Designing a nanobody against an enoyl-CoA hydratase

The target is an enoyl-CoA hydratase from Alphaproteobacteria. Its site combines a helical surface with neighboring strands and a loop near the N-terminus, mixing charged and nonpolar side chains.

Target sequence: MSTVTTDCLLYTRHSTEGVAEITFNRPTCMNALNLDMAAAFAEAATAAANDPKVRVLVLTGRGTSFMSGGDIHAFHKLLSAPAAERRDHIARLIDFTHQAVTALRRMEKPVIAGIHGTAAGPGIGITLACDLVVASDRAVFQMAYGPLGTTPEAGATHALPRLVGSRRAAELALLDRRLTALEALELGIVNRICPAPMLAEETRCVARKLACGAANASGRTKRLLYLSLEHNFQQQLAAERETFLSAIDSGEFAEGITAFVERRKPFFGQC

Starting nanobody: QVQLVESGGGLVQPGRSLRLSCAASGYDVRDHRNAWYRQAPGKQRELVASILASGSTKYADSVKGRFTISRDNGKNTVYLQMNSLKPEDTAVYYCNVGFLQYWGQGTQVTVSS

Structure prediction before any mutation:
Amino acid sequence: MSTVTTDCLLYTRHSTEGVAEITFNRPTCMNALNLDMAAAFAEAATAAANDPKVRVLVLTGRGTSFMSGGDIHAFHKLLSAPAAERRDHIARLIDFTHQAVTALRRMEKPVIAGIHGTAAGPGIGITLACDLVVASDRAVFQMAYGPLGTTPEAGATHALPRLVGSRRAAELALLDRRLTALEALELGIVNRICPAPMLAEETRCVARKLACGAANASGRTKRLLYLSLEHNFQQQLAAERETFLSAIDSGEFAEGITAFVERRKPFFGQC
Amino acid sequence: QVQLVESGGGLVQPGRSLRLSCAASGYDVRDHRNAWYRQAPGKQRELVASILASGSTKYADSVKGRFTISRDNGKNTVYLQMNSLKPEDTAVYYCNVGFLQYWGQGTQVTVSS
Repeated sequence: MSTVTTDCLLYTRHSTEGVAEITFNRPTCMNALNLDMAAAFAEAATAAANDPKVRVLVLTGRGTSFMSGGDIHAFHKLLSAPAAERRDHIARLIDFTHQAVTALRRMEKPVIAGIHGTAAGPGIGITLACDLVVASDRAVFQMAYGPLGTTPEAGATHALPRLVGSRRAAELALLDRRLTALEALELGIVNRICPAPMLAEETRCVARKLACGAANASGRTKRLLYLSLEHNFQQQLAAERETFLSAIDSGEFAEGITAFVERRKPFFGQC
Repeated sequence: QVQLVESGGGLVQPGRSLRLSCAASGYDVRDHRNAWYRQAPGKQRELVASILASGSTKYADSVKGRFTISRDNGKNTVYLQMNSLKPEDTAVYYCNVGFLQYWGQGTQVTVSS
């Protein structure tokens, strides 16, 4: 296990398990997203994407909440700055956040969020960018942009209607509806809820299960699922054919088939 | 590809100054945490100073008030201005970027009479 830290974000690698963890680390302000955290997040997500020893990425937050929003105090200070400086700072914040969520979506590895406390503003957008979500039964979700006179970020306007449908997305974004964990589960934002004390263990259980799997097959499956949002049916069938055929000469395919015939659990190089 | 090249080290007398430079390529110094570390013989590598994407800086207690980290985004270079040097500052100084654990080769700073 190795941990690289900045003051605002921890990046932990469990190399023997093939799991990396990004932990937001501004607990005294409920992990409000500022420029330095966004830059660190983009760097850590990119590092996880490019590290061949990382099979699964986990996102968590230190303290009582996952991420309660953007750093509104930093925005308040920027109101006194020249317009060009304010615009540059916020554009950089957006660009780092978008780099991070792009890395999460495009990496051919599962990304799991463990959500406790509040996920609001960029917190819900980052949650929506993950492939799987485990939440505390006490977690709450809210877009939270309207009262600040601004619009969503972190890819939320792309992900939200695709997860919950356009009518529900409009309610959440325009009426700023606050969701309980159970409501988020019913809407498909969350895959699983658990008691708050069990969240870390449940999240790690999901991550270890995926890390024990066929890493290349899992990553390619994720890519196919997201390609379907851009493809017509025939384009998607072509992608499926190419992807399946690229796998049949792999050690994962040979092991998976052999283990099935031998009635044993397959071993894919981890666990 | 990320490369970090340190320069500016040398032998100096106590009380004098040196300026270290870290020329970076493969990333923009403006967009990352950049840091200077040092390692004296027989000791662990320790953080000396860091500068974050925001421009915010931090310093080890042993160098506060004497050392200044800065960057020139146009030259893609990070600097460490070391004033009032002491024999205890003798070490190999390394620049580092972010979570990727990229390091330069190091530059020797020796402070002695």

Numbering is sequential along each chain, not by an antibody scheme. All structures and binding outcomes here are computed predictions, not measurements.

At the start, the binder's CDR1 loop reaches target D88, R92, F96 and E43. CDR2 meets target D7, D36 and R92, while CDR3 lies across V4, T5, T6, L9, Y11, A40, E43, A44 and A47. Each trial changes the reference, meaning the best design so far.

Is the variant with D31N, L52T and A53V predicted to be a stronger or weaker binder than the starting design? Stronger. In CDR2, V53 gives up alanine's backbone hydrogen bond to target R92 but packs against L35, A39 and F96, a nonpolar patch that plausibly suits valine. T52 adds a hydrogen bond to target D36, and N31 in CDR1 trades a salt bridge with R92 for a hydrogen bond. Binder R71 also loses its unfavorable proximity to R92. The changes share the credit and form the new reference.

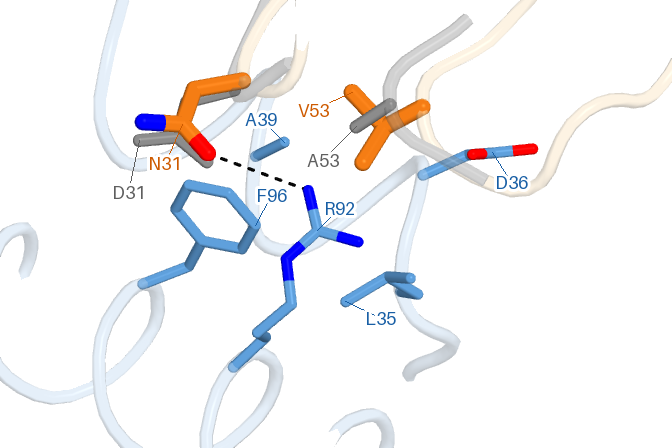
A53V and D31N beside target L35, D36, A39, R92 and F96, with old side chains gray, new ones orange and target residues blue. Only one of the repeated predictions is pictured each time, with dashes for its possible hydrogen bonds; a bond that most other predictions lack is treated as absent in the text.

Do T52D and V53Y undermine the reference's predicted binding? Yes, severely, and no reliable pose emerges. Aspartate would put a negative charge where T52 hydrogen-bonds to the acidic target D36, and tyrosine needs more room than V53. Either could contribute. The reference stands.

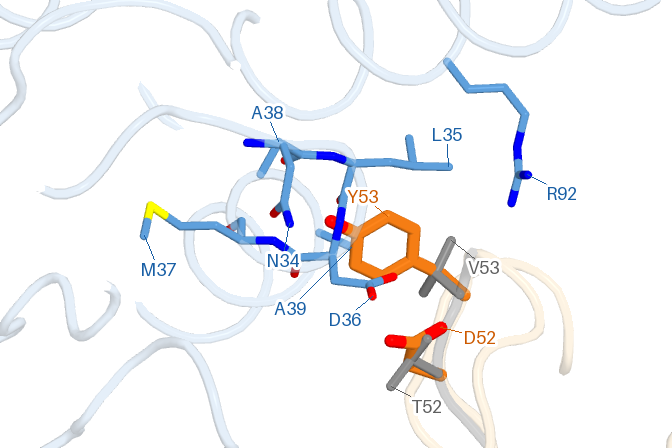
V53Y and T52D laid onto the earlier design's pose, near target L35, D36, A39 and R92.

Is this binder improved by Y27N and L100Y? It appears not; predicted binding worsens. In CDR3, L100 packs against target V4, Y11 and E43 and makes a backbone hydrogen bond to E43, whereas Y100 holds no lasting contact. Y27 in CDR1 only grazes E43, so losing the leucine seems the likelier cause. Neither change is kept.

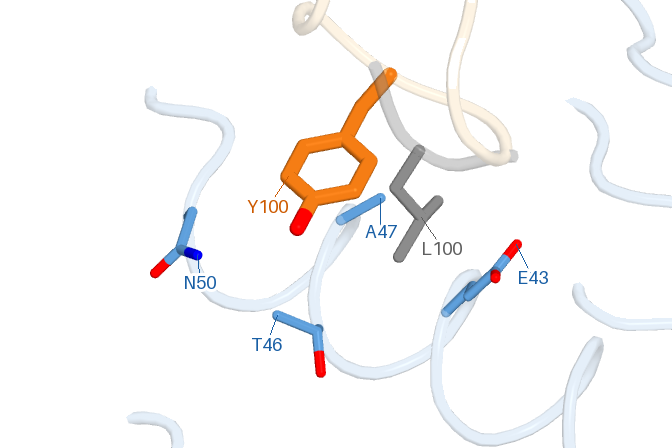
L100Y, with the old binder laid onto the new pose, near target E43, T46, A47 and N50.

Would a variant with N34S, T52L and V53A be expected to bind more weakly or more strongly? Much more weakly, most likely, with no dependable pose. Restoring the original CDR2 residues removes threonine's hydrogen bond to target D36 and valine's nonpolar packing. Yet the starting design has a pose with those residues, and N34 in CDR1 has no steady target contact, so contacts only partly explain the result. The reference stays.

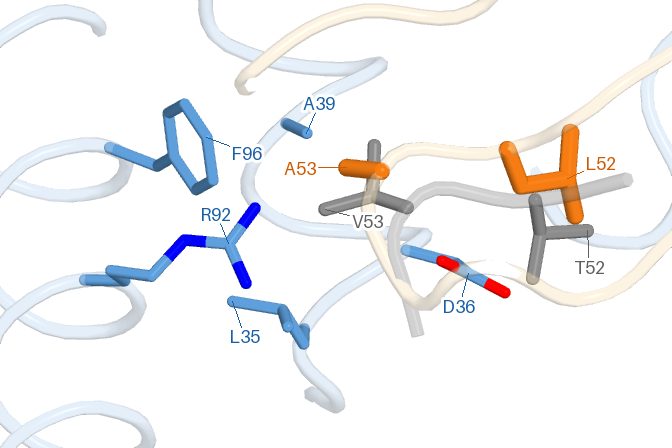
V53A and T52L near target L35, D36, A39, R92 and F96.

Is the R30Y and F99W variant a stronger or weaker binder in the model? Neither, about on par. Y30 replaces a salt bridge to target D88 with hydrogen bonds to D88 and R92, and removes a positive charge beside R92. W99 keeps phenylalanine's packing on target V4, T6, L9, A40 and E43, extends to T5 and Y11, and hydrogen-bonds to the A40 backbone. These additions bring no net gain, and the reference is retained.

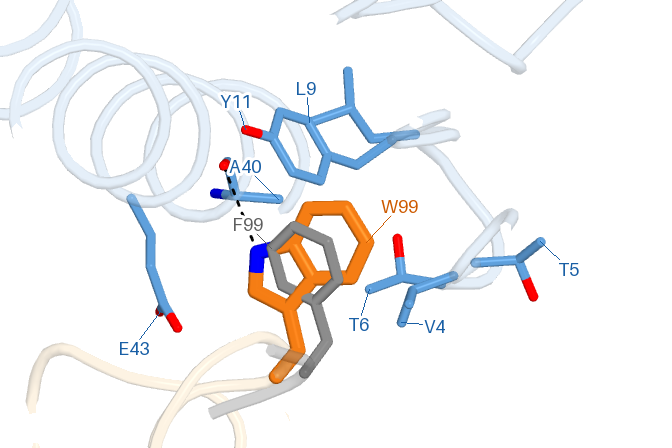
F99W among target V4, T5, T6, L9, Y11, A40 and E43.

Do N31H and F99L undermine the computed binding? Yes, they do. H31 still touches target F96 but lacks the hydrogen bond to R92. L99 picks up target Y11 and A44 while losing T6, L9 and A40, suggesting that leucine covers this patch less well than a flat ring. Both are dropped.

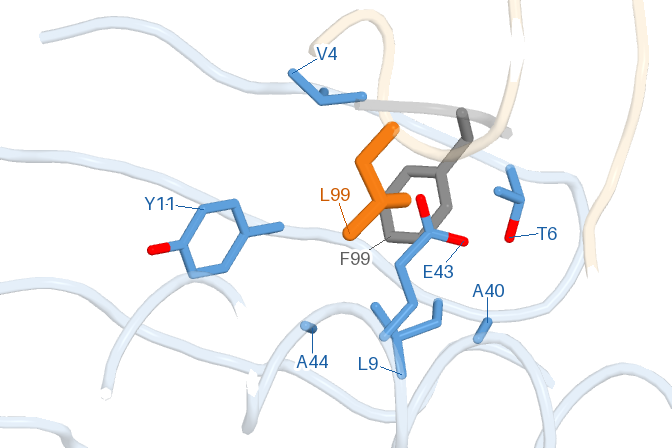
F99L among target V4, T6, L9, Y11, A40, E43 and A44.

Is the binder improved by V53I and F99L? It appears not; predicted binding worsens sharply. L99 again loses target T6, L9 and A40, while I53 touches the same residues as valine. The drop exceeds that of the previous trial, so isoleucine's extra bulk may carry a cost, though the contacts do not show one. The reference holds.

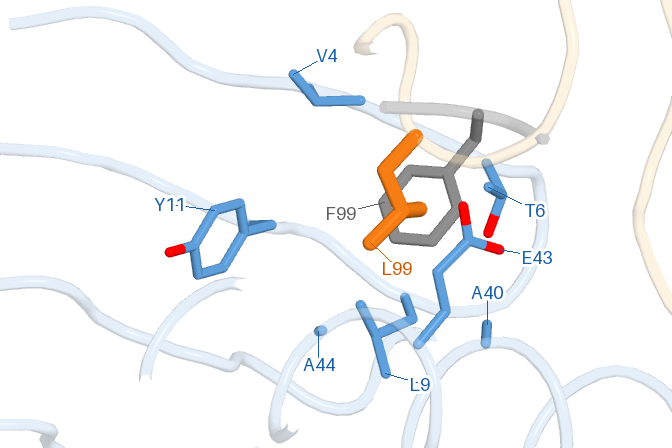
F99L beside target V4, T6, L9, Y11, A40, E43 and A44.

Would N31W with G98Y make predicted binding weaker or stronger? Far weaker, most likely, and the model finds no convincing pose. N31 sits against target R92 and F96, and G98 in CDR3 just brushes E43. Large rings may crowd either spot, and replacing glycine may restrict the loop's shape. Neither change survives.

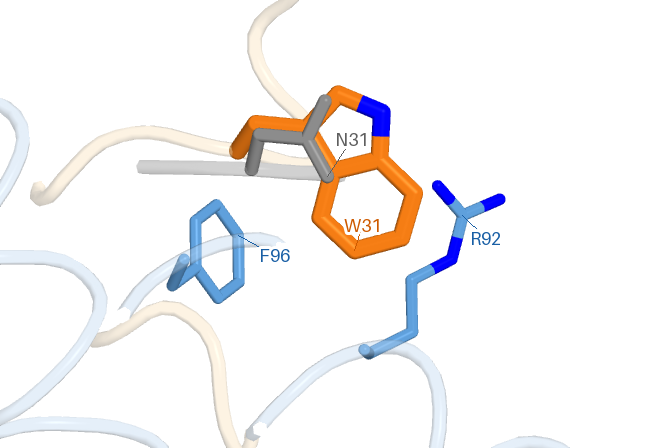
N31W near target R92 and F96.

Is the H32R and N34S variant modelled as a stronger or weaker binder? Weaker. In CDR1, R32 turns histidine's hydrogen bond with target E43 into a salt bridge, while position 34 remains without steady contact. The contacts do not explain the loss; a flexible arginine may be costly to hold still, or N34 may support the loop. The reference is unchanged.

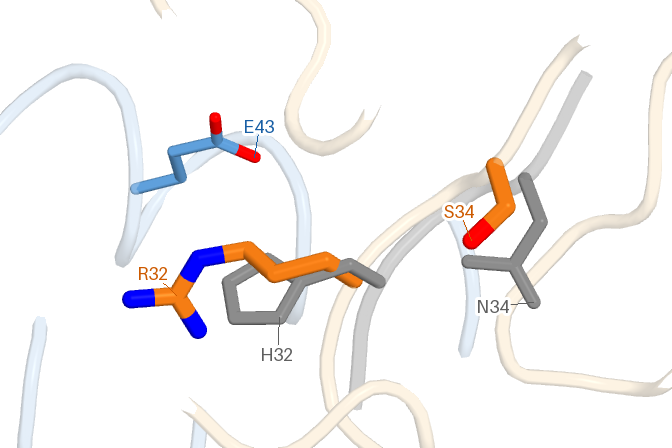
H32R and N34S with target E43.

Do R30N, G98V and F99Y undermine what the reference is predicted to do well? Yes, badly. N30 loses the salt bridge to target D88 and the packing on R92. Y99 gains a hydrogen bond to target T6 but gives up V4 and the backbone bond to E43, while V98 only skims V4 and T6. Losses in both loops probably add up, and the changes are discarded.

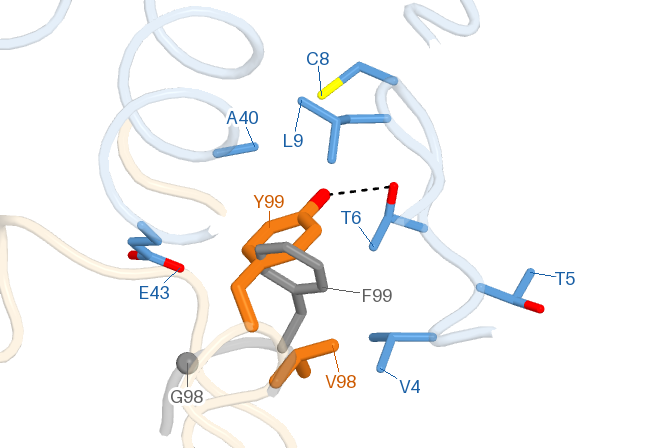
F99Y and G98V near target V4, T6, L9, A40 and E43.

Is this binder improved by T52Y, V53Y and K58R? It appears not; computed binding worsens, and the pose shifts. Y52 hydrogen-bonds to target D7 and the C8 backbone, and Y53 adds R92 to valine's packing partners, so tyrosine can be accommodated at 53. However, R58 in CDR2 loses lysine's salt bridge to D7, which binder R33 takes up, and N31 leaves target R92 and F96. The gains seem to come at CDR1's expense. The reference remains.

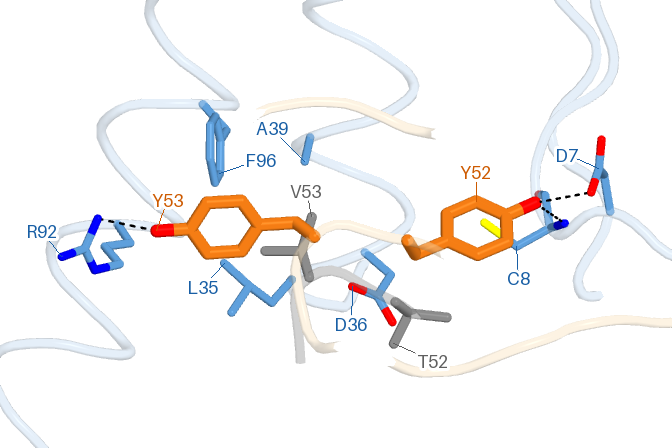
V53Y and T52Y near target D7, C8, L35, D36, A39, R92 and F96.

Would the variant with V29I, T52F and S56R be expected to bind more weakly or more strongly? More strongly, most likely. In CDR2, serine hardly reaches target D36, but R56 forms salt bridges with D7 and D36, a natural match for this acidic pair. F52 exchanges threonine's hydrogen bond for broader packing on T6, D7 and D36. Position 29 in CDR1 has no steady contact either way. No single change is isolated, and all enter the reference.

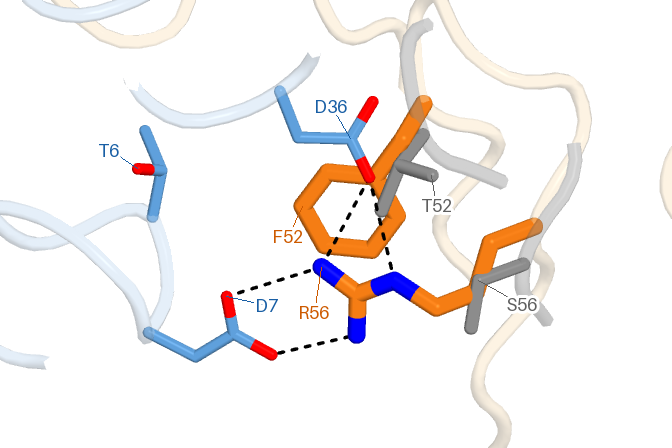
T52F and S56R beside target T6, D7 and D36.

Is the R56H and L100H variant predicted to be a stronger or weaker binder? Much weaker. Histidine is shorter than arginine and mostly uncharged, and H56 loses the salt bridges to target D7 and D36. H100 keeps target V4 but loses Y11, A44, A47 and the backbone bond to E43. Small gains elsewhere apparently cannot compensate, so the reference stands.

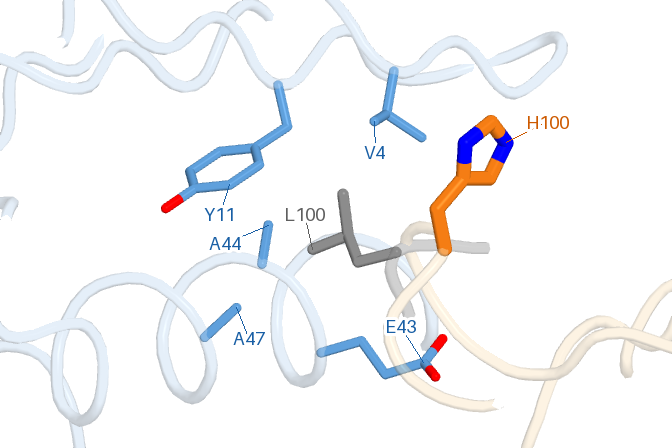
L100H near target V4, Y11, E43, A44 and A47.

Do Y27S and Q101L undermine the predicted binding? No, they build on it. Q101 in CDR3 has no steady contact in the reference, whereas L101 packs on target E43, presumably along its nonpolar stem. Binder F99 also gains target T5, though H32 loses its packing on E43. S27 gives up only a glancing touch, which supports blaming L100Y earlier. Both changes are carried forward.

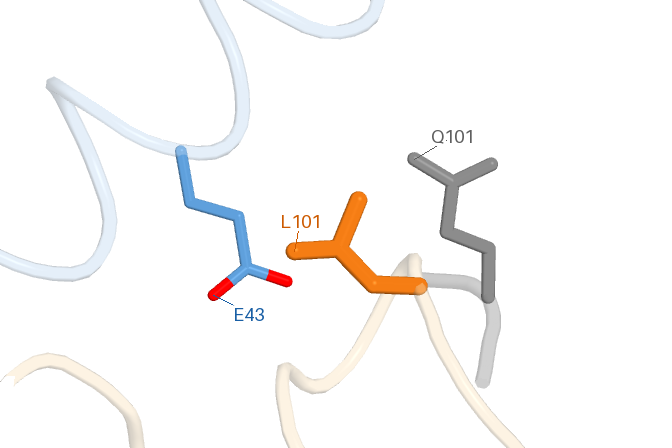
Q101L beside target E43.

Is the binder improved by H32Y, K58H and F99L? It appears not; modelled binding worsens greatly. Y32 loses the hydrogen bond to target E43, and H58 the salt bridge to D7. L99 lets go of target T5, L9 and Y11, and neighboring L100 loses V4, Y11 and A44. Every CDR gives something up, which likely explains the size of the drop. None of the changes is kept.

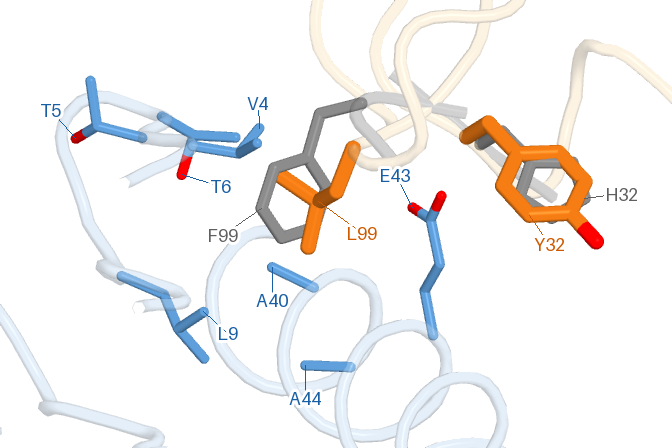
F99L and H32Y near target V4, T6, L9, A40, E43 and A44.

Would V53G, R56S and K58D leave predicted binding weaker or stronger? Far weaker, most likely, with no trustworthy pose. Glycine has no side chain to pack on target L35, A39 and F96, serine cannot form arginine's salt bridges, and D58 would face the like charge of target D7. The reference stays.

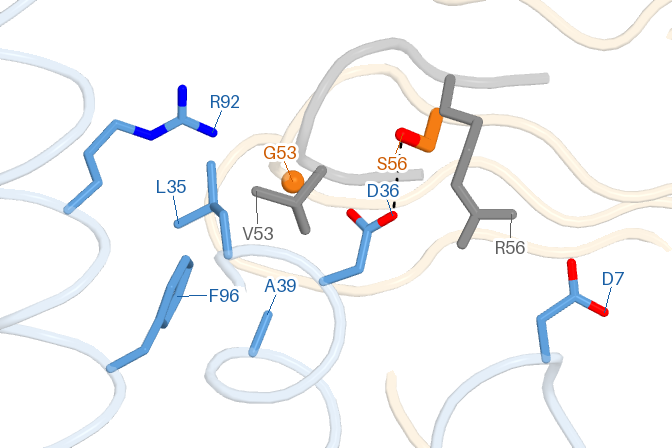
V53G and R56S near target D7, L35, D36, A39, R92 and F96.

The best design overall carries Y27S, V29I, D31N, L52F, A53V, S56R and Q101L. It has a confidently modelled interface and is predicted to bind far better than the start.

Final nanobody: QVQLVESGGGLVQPGRSLRLSCAASGSDIRNHRNAWYRQAPGKQRELVASIFVSGRTKYADSVKGRFTISRDNGKNTVYLQMNSLKPEDTAVYYCNVGFLLYWGQGTQVTVSS

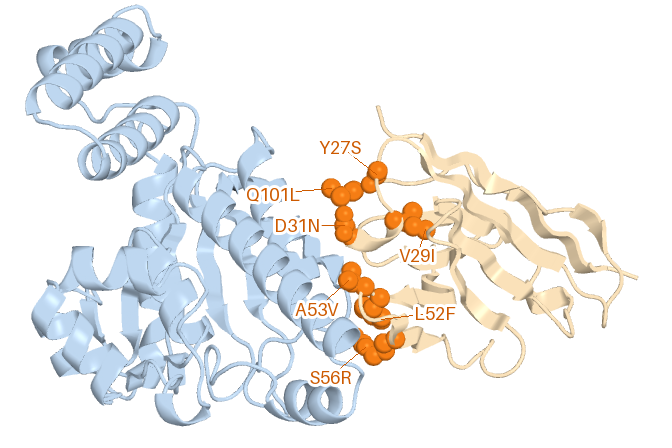
The final complex, with the target pale blue, the binder pale orange and side chains that differ from the start as orange spheres.

The predictions favor a CDR2 that meets target D7 and D36 with positive charge from R56 and K58, hydrogen bonds from S54 and packing from F52. Beside these, a compact V53 suits target L35, A39 and F96. In CDR3, they favor phenylalanine or perhaps tryptophan at 99, over the patch around target V4, L9 and A40, followed by leucines at 100 and 101. In CDR1, R30 pairs with target D88, N31 rests on F96 and H32 hydrogen-bonds to E43.

Because changes come in groups, the cautions are inferences. The predictions disfavor acidic residues facing target D7 or D36, leucine at binder position 99, polar rings at 100, and larger residues replacing N31, V53 or G98. Above all, they favor adding contacts while preserving those that the three loops already make.